A glutamate stands midway along a strand of the sporulation protein YqfC from Natroniella, offering a binder both a negative charge and a stretch of backbone to hydrogen-bond with. Here it lay at the center of the site for a designed antibody Fv. None of this was measured: the structures and outcomes alike came from computer prediction.

The target sequence, possibly one domain of the protein: MGRKEEVKAKITEMFNLPQDVVLNLPRLVLIGNLDLLIENHRGIIYYSPELIKVRIYHGLILIEGSELLIEELDKDTIVINGVLNDFSFKLD

The starting design: VH: EVQLLESGGGLVQPGGSLRLSCAASGFTVSKHAMSWVRQAPGKGLEWVSAIYPVGGNTYYADSVKGRFTISRDNSKNTLYLQMNSLRAEDTAVYYCAKPGFFARGFEFWGQGTLVTVSS VL: DIQMTQSPSSLSASVGDRVTITCRASQSVNSRLNWYQQKPGKAPKLLIYAASSLQSGVPSRFSGSGSGTDFTLTISSLQPEDFATYYCQQYVTRRYTFGQGTKVEIK

Structure prediction before any mutation:
Amino acid sequence: MGRKEEVKAKITEMFNLPQDVVLNLPRLVLIGNLDLLIENHRGIIYYSPELIKVRIYHGLILIEGSELLIEELDKDTIVINGVLNDFSFKLD
Amino acid sequence: EVQLLESGGGLVQPGGSLRLSCAASGFTVSKHAMSWVRQAPGKGLEWVSAIYPVGGNTYYADSVKGRFTISRDNSKNTLYLQMNSLRAEDTAVYYCAKPGFFARGFEFWGQGTLVTVSS
Amino acid sequence: DIQMTQSPSSLSASVGDRVTITCRASQSVNSRLNWYQQKPGKAPKLLIYAASSLQSGVPSRFSGSGSGTDFTLTISSLQPEDFATYYCQQYVTRRYTFGQGTKVEIK
């Protein structure tokens, strides 16, 4: 129904950036420490309930926590649920 | 448009087996968490099972664990529930359900398929 | 598993009444609670997610509140089409549980 486009459009409006620039960068939306949306990913490199590694254009995102699950995975979007303790970038 | 269509319900004897199907359109089943939820006649909703896209993660209610298996066939864009060792208390309408985008509840439901377990 | 208990089990009300349904969890679910409406012979329909967020297309007379263990669904002015059974559901665990339901009958 276009809900992914709704989230993308809202993020783009918040930053007032050209759509091409925004679409080349990862977008992270965190709701508390429980839900994480990542857009513009390049795939999942590693998955466990304690650690998820996501490839992005400029490197990796490391997501650490407990009981982590991937609720949605398509070419543009990853939705992660669980108890998120830490995340960090490991840039190339 | 997201659509879910269950099939495979029917009359079965206790101890028997049945496989339910949920044909999906408007999205790719293998990319999303999916669930089965059931409702015994005149009773409330009971979540039965879920499957997640990565890591082989499946979850079951205690009432069906060891007897039911959730799975999917990516080539047919279809979710399945294999039900073995059926009991009278498994009699219910079975719905497949898909969560909405980003931490939302079960936004999309099929119309349900009736399973009756009786001698 | 987290037990969800709704109150009342049923109620009768007139068109225009304010209706309140409560849901209590046996342990904290933070704000990870959904409300559903189900009419006879139909699949459930999501009304409220994350305790208080109104699902798209749901009339503004519906609202949700609460966090932790105590939650409330409110219908500010009951309409004839609101005759239904209402369910709460926690999603803090992967083993989701529903309340037993609250049947709303219109006098």

Numbering runs sequentially along each chain, and residues without a heavy-chain or light-chain label belong to the target. The glutamate was Glu71. Heavy-chain CDR-H1 made backbone hydrogen bonds to it and to Leu73, while CDR-H2 covered Tyr47, Leu69 and Ile70. CDR-H3 reached a largely hydrophobic patch around Ile31 and Leu37, and light-chain Arg32 formed a salt bridge with Asp35. Each round tested substitutions on the best design so far, the working design.

Round 1 tried heavy-chain P99K, at a CDR-H3 proline with no steady hold on the target. Predicted binding was stronger. The lysine formed a salt bridge with Glu71, and pairing that charge probably outweighed the packing that heavy-chain Phe101 lost against Glu72 and Thr77. P99K entered the working design.

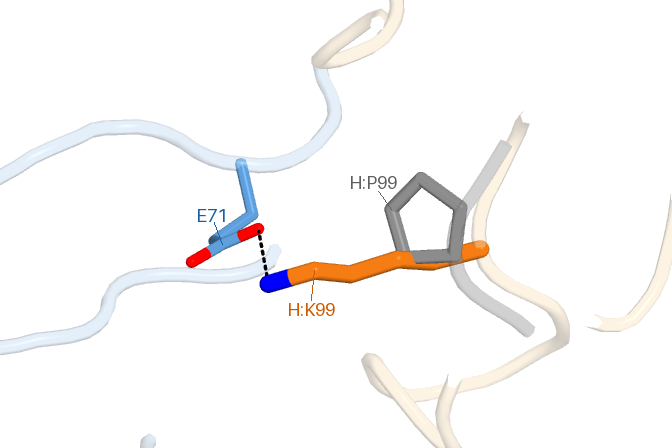
Heavy-chain P99K beside Glu71, with the old side chain in gray, the new one in orange and the target in blue. Throughout, dashed lines are the polar contacts of just the one model drawn; only those that persist from model to model count as bonds in the text.

Round 2 paired heavy-chain A103N with light-chain R94W. The alanine only grazed Glu71, whereas the arginine lay on Leu69, hydrogen-bonded to Glu67 and Asn81, and made a salt bridge with Glu67. Predicted binding was about the same, and neither was kept. The asparagine gained a hydrogen bond to Asp35, while the tryptophan retained only the Leu69 contact, so a gain may have offset a loss.

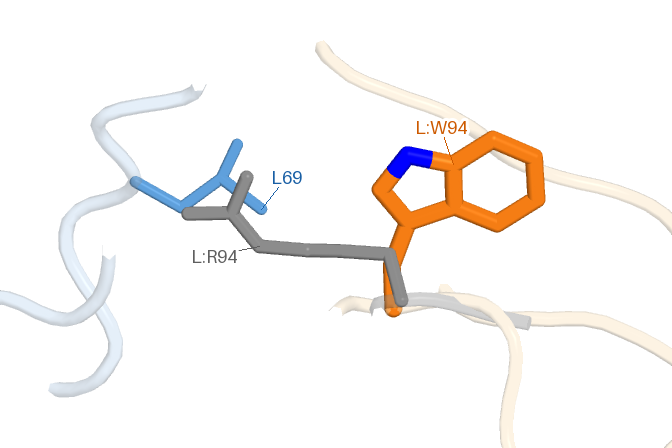
Light-chain R94W near Leu69, with the old binder overlaid on the new pose.

Round 3 combined heavy-chain A33L and light-chain Y96W. The CDR-H1 alanine packed against Glu71 and shared a backbone hydrogen bond with it, and the tyrosine just brushed the same residue. The pair underperformed in silico and was dropped. Both new residues preserved those contacts, and some packing was added elsewhere, so the contacts did not explain the decline.

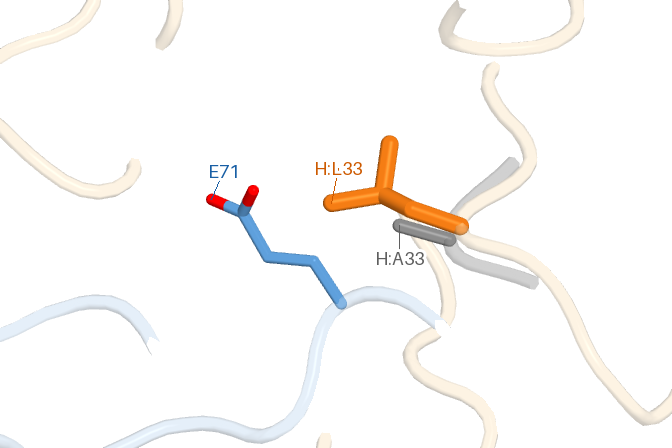
Heavy-chain A33L beside Glu71.

In round 4 came heavy-chain N57D/F102Y. The asparagine hydrogen-bonded to Tyr47 and touched Leu69; the phenylalanine nestled among Ile31, Asp35, Leu36, Leu37 and Val79. The modelled interaction got weaker. The aspartate held Tyr47 but lost Leu69, and the tyrosine kept only Leu37. A hydroxyl may fit poorly in that greasy patch, though adding negative charge near an acidic surface could also have hurt.

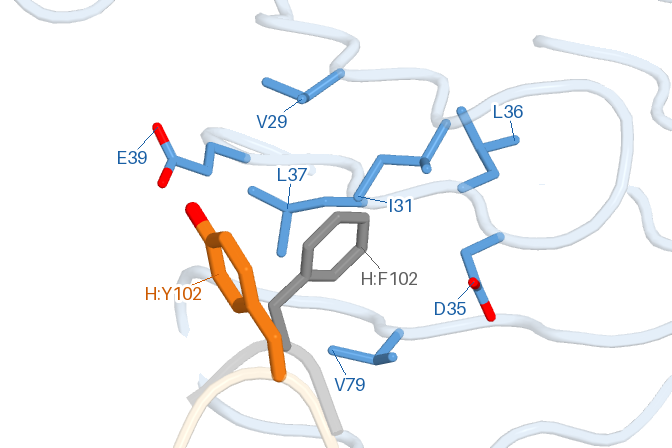
Heavy-chain F102Y with the patch around Ile31, Leu37 and Val79.

Round 5 made heavy-chain A33G/Y52G/F102M, changing the alanine on Glu71, the CDR-H2 tyrosine lying across Leu69 and Glu71, and the phenylalanine in the hydrophobic patch. This was predicted to impair binding severely. No reliable pose emerged, leaving no contacts to read. Removing both aromatic rings and introducing flexible glycines plausibly cost both surface and shape, but the blame could not be divided.

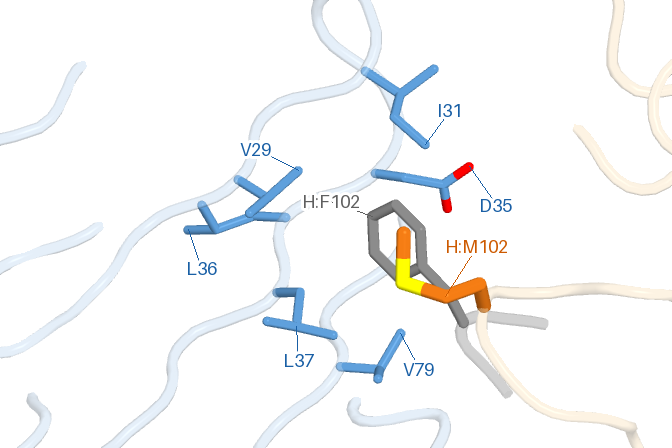
Heavy-chain F102M with Val29, Ile31, Leu37 and Val79.

Round 6 stayed within CDR-H2 with heavy-chain Y52M/V54I, replacing that same tyrosine and a valine resting on Tyr47 and Ile70. Predicted binding was much weaker. The isoleucine reached further, adding Ile44 and Leu73, but the methionine lost Glu71, and heavy-chain Asn57 let go of Tyr47 and Leu69. The extra hydrophobic contact apparently could not make up for a disturbed loop.

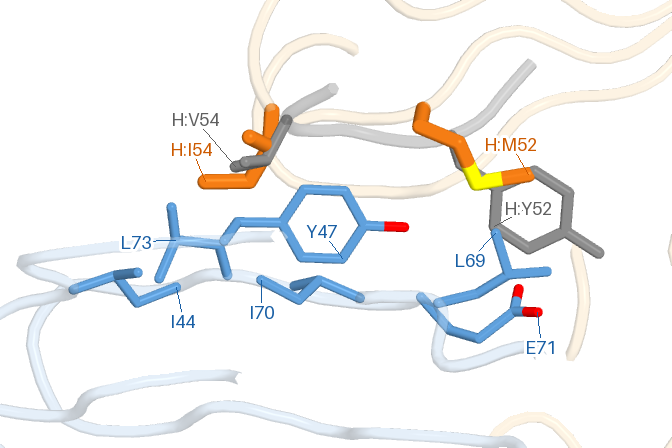
Heavy-chain Y52M/V54I with Ile44, Tyr47, Leu69, Ile70, Glu71 and Leu73.

Round 7 tested heavy-chain A33V alone, at the alanine that packed on Glu71 and bonded to its backbone. The variant was expected to be a far weaker binder. Valine kept both interactions, while heavy-chain Phe102 traded Leu36 for Val29 and heavy-chain Phe101 regained Glu72. Such small shifts did not account for so large an effect.

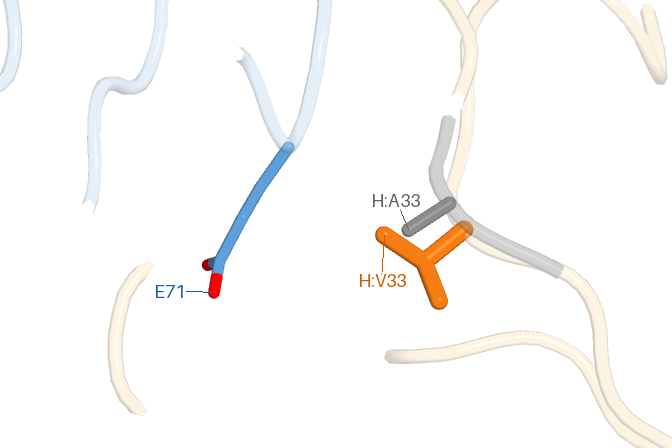
Heavy-chain A33V beside Glu71.

Round 8 introduced heavy-chain A103L, where the CDR-H3 alanine made only glancing contact with Glu71. It outperformed the working design in silico. The leucine packed against Ile31 and Asp35, probably extending the nonpolar cover provided by neighboring heavy-chain Phe102. A103L was carried forward alongside P99K.

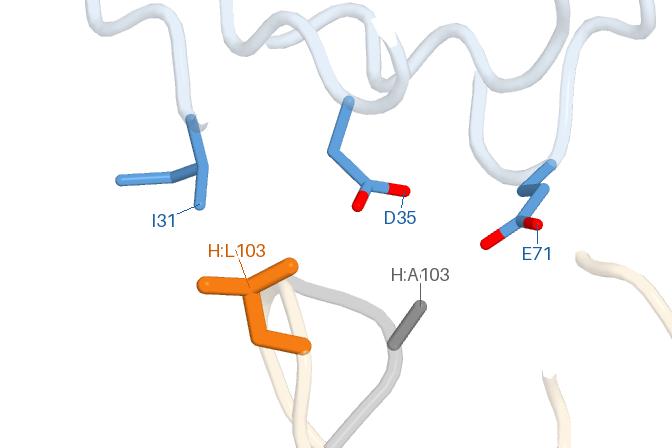
Heavy-chain A103L with Ile31, Asp35 and Glu71.

Round 9 brought heavy-chain P53R/V54L. The proline sat against Ile70 and Glu71, and the valine against Tyr47 and Ile70. The modelled interaction got far weaker, and the complex could not be placed with confidence. Proline restricts the backbone, so exchanging it for a long charged residue while enlarging its neighbor may have undone the fit of CDR-H2.

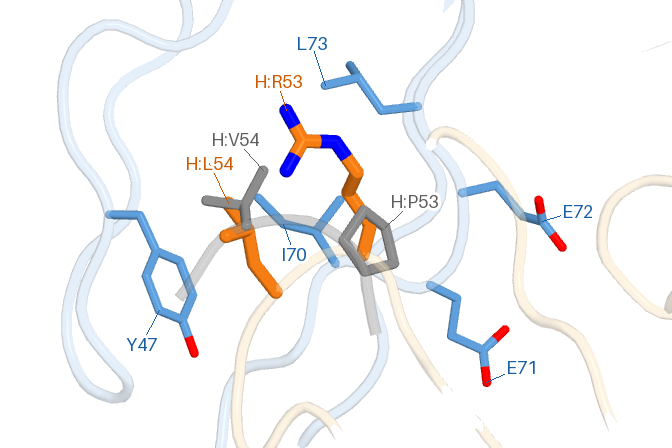
Heavy-chain P53R/V54L with Tyr47, Ile70, Glu71, Glu72 and Leu73.

Round 10 joined heavy-chain K31I/N57K to light-chain R94L. The lysine packed on Leu73 and bonded to it backbone to backbone, the asparagine held Tyr47 and Leu69, and the arginine engaged Glu67, Leu69 and Asn81. Predicted binding was weaker. The isoleucine kept Leu73 and added Asp74, but the new lysine lost the hydrogen bond to Tyr47, and the leucine touched only Leu69. Giving up polar contacts at both sites was a likely cost.

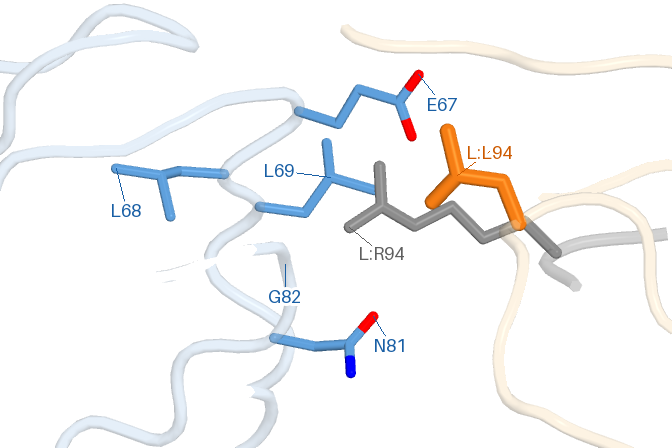
Light-chain R94L with Glu67, Leu69 and Asn81.

Round 11 tried heavy-chain A33V/F102L with light-chain V92L, altering the alanine on Glu71, the phenylalanine in the patch and a valine with no lasting target contact. The set underperformed badly in silico. Heavy-chain Val33 lacked the backbone bond to Glu71, heavy-chain Leu102 reached only Ile31 and Val79, and light-chain Leu92 scarcely met Leu34. The smaller residue probably underfilled the patch, although A33V had already done poorly alone.

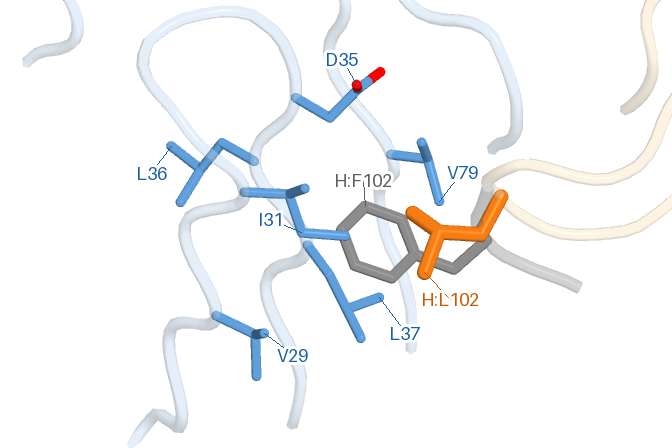
Heavy-chain F102L with Ile31, Val79 and the surrounding patch.

Round 12 combined heavy-chain K31S, at the lysine on Leu73, with light-chain Y96W, at a tyrosine that now had no steady target contact. The pair was predicted to improve binding, and both were kept. The serine preserved the backbone pairing, added a hydrogen bond to the backbone of Leu73 and touched Asp74. The tryptophan made no steady contact, while light-chain Arg32 gained a bond to Asn81. The serine offered the more direct explanation, but an indirect contribution from the tryptophan remained possible.

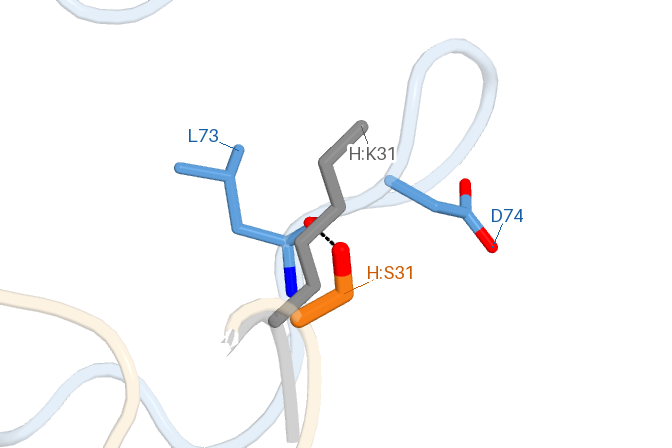
Heavy-chain K31S with Leu73 and Asp74.

Round 13 turned to light-chain N30I/Y91S. The asparagine skimmed Leu34, and the tyrosine had no stable partner on the target. The modelled interaction was essentially unchanged, so the working design stood. The isoleucine packed on Leu34, the serine made no steady contact, and light-chain Arg32 exchanged its Asn81 bond for a salt bridge with Glu71. These changes may have been minor or may have cancelled out.

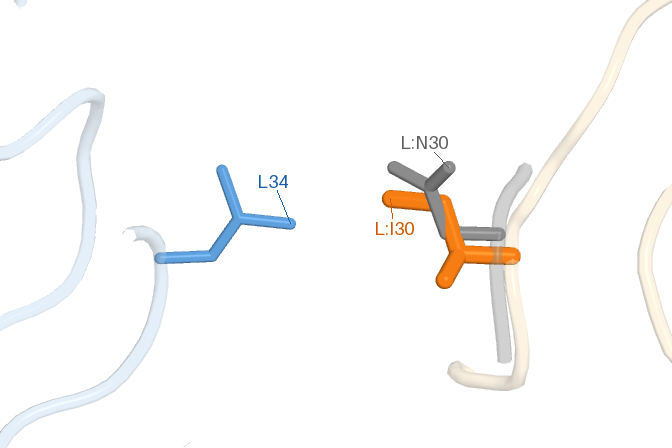
Light-chain N30I beside Leu34.

Round 14 made heavy-chain A33V/F101T and light-chain T93S. The alanine bonded to the backbone of Glu71, the phenylalanine leaned on Leu37, and the threonine had no steady contact. The result was expected to be a stronger binder, and all three were adopted. Heavy-chain Thr101 hydrogen-bonded to Glu72, heavy-chain Val33 kept the backbone bond and packed on Glu71, and light-chain Ser93 formed no lasting contact. A small polar residue may suit the acidic strand better than a ring, though no variant isolated it. Given round 7, the effect of A33V seemed to depend on the residues around it.

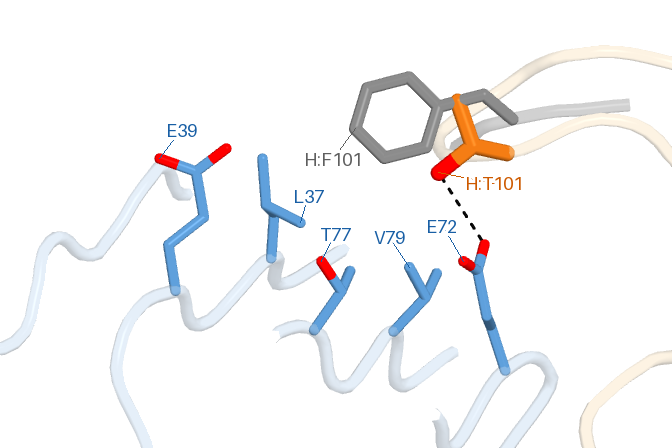
Heavy-chain F101T with Leu37, Glu72, Thr77 and Val79.

Round 15 tested heavy-chain S31K/H32K/F102P. The serine held Leu73 and Asp74, the histidine rested on Glu72, and the phenylalanine spanned the patch from Val29 to Val79. Predicted binding was weaker. Heavy-chain Lys32 formed salt bridges with Glu72 and Asp74, but heavy-chain Lys31 lost the serine's extra hydrogen bond and the proline touched only Ile31. The new charge pairs apparently could not repay those losses.

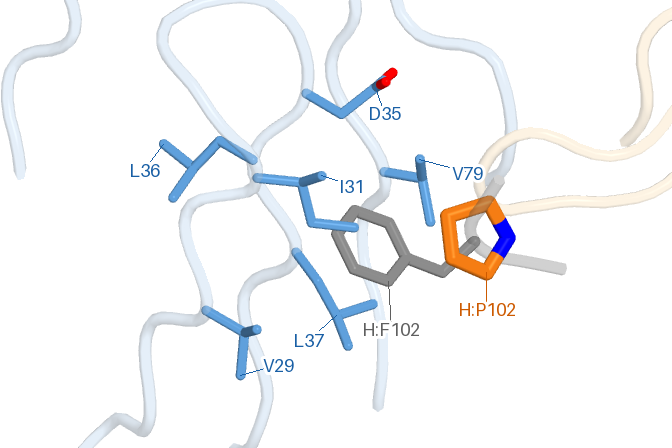
Heavy-chain F102P with Val29, Ile31, Leu37 and Val79.

Round 16 combined heavy-chain H32L/Y52L with light-chain R94H, replacing the histidine on Glu72, the tyrosine over Leu69 and Glu71, and the arginine that touched Leu69 and bonded to Glu67 and Asn81. This was predicted to impair binding sharply. Heavy-chain Leu32 still met Glu72, but heavy-chain Leu52 kept only Leu69, and light-chain His94 swapped the arginine's bonds for one to Glu71. As in round 6, heavy-chain Asn57 lost its bond to Tyr47, suggesting that the tyrosine ring helped position CDR-H2.

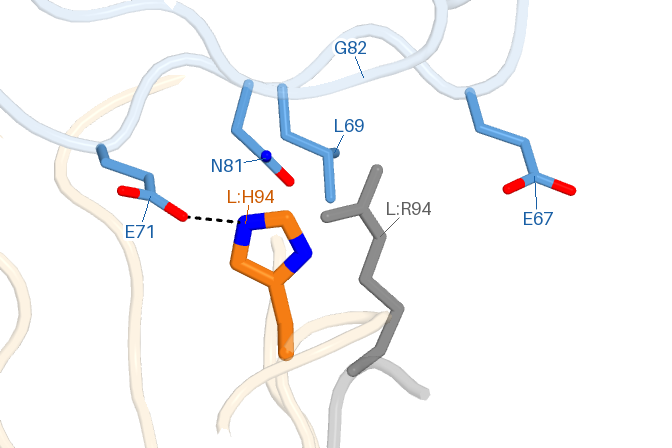
Light-chain R94H with Glu67, Leu69, Glu71 and Asn81.

The best design overall came from round 14 and carried heavy-chain K31S/A33V/P99K/F101T/A103L and light-chain T93S/Y96W. Its modelled interface was confident, and its predicted binding was far stronger than at the start.

The final sequence: VH: EVQLLESGGGLVQPGGSLRLSCAASGFTVSSHVMSWVRQAPGKGLEWVSAIYPVGGNTYYADSVKGRFTISRDNSKNTLYLQMNSLRAEDTAVYYCAKKGTFLRGFEFWGQGTLVTVSS VL: DIQMTQSPSSLSASVGDRVTITCRASQSVNSRLNWYQQKPGKAPKLLIYAASSLQSGVPSRFSGSGSGTDFTLTISSLQPEDFATYYCQQYVSRRWTFGQGTKVEIK

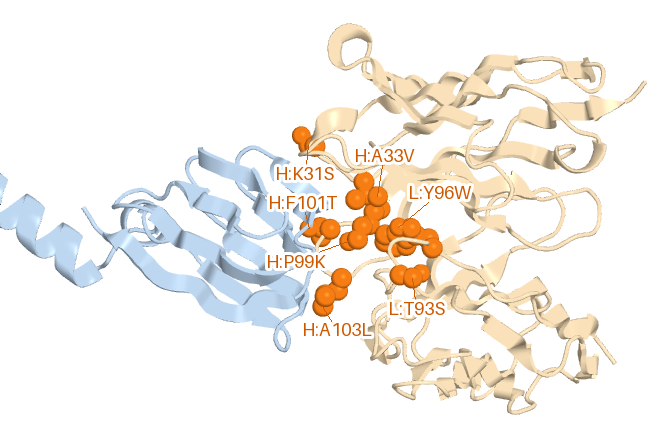
The final complex, with the target in pale blue, the binder in pale orange and side chains changed from the start as orange spheres.

The predictions favored a binder that matched polar groups to the acidic strand and nonpolar bulk to the patch beside it. Along the strand, that meant backbone pairing from heavy-chain positions 31 and 33, a lysine at heavy-chain 99 for Glu71, and probably small hydroxyl residues at heavy-chain 31 and 101 for Leu73 and Glu72. In the patch, it meant phenylalanine at heavy-chain 102 with leucine next door at 103. Heavy-chain Tyr52, Pro53, Val54 and Asn57 covered the surface from Tyr47 to Glu71, while light-chain Arg32 and Arg94 supplied polar contacts to Asp35, Glu67 and Asn81.

The main things to avoid were replacing heavy-chain Tyr52 or Phe102 and remodelling CDR-H2. Every such variant had weaker predicted binding, although each carried other substitutions too. Added bulk at heavy-chain 33 was risky, with valine succeeding in only one setting, and new salt bridges did not rescue a design that had given up most of the hydrophobic patch.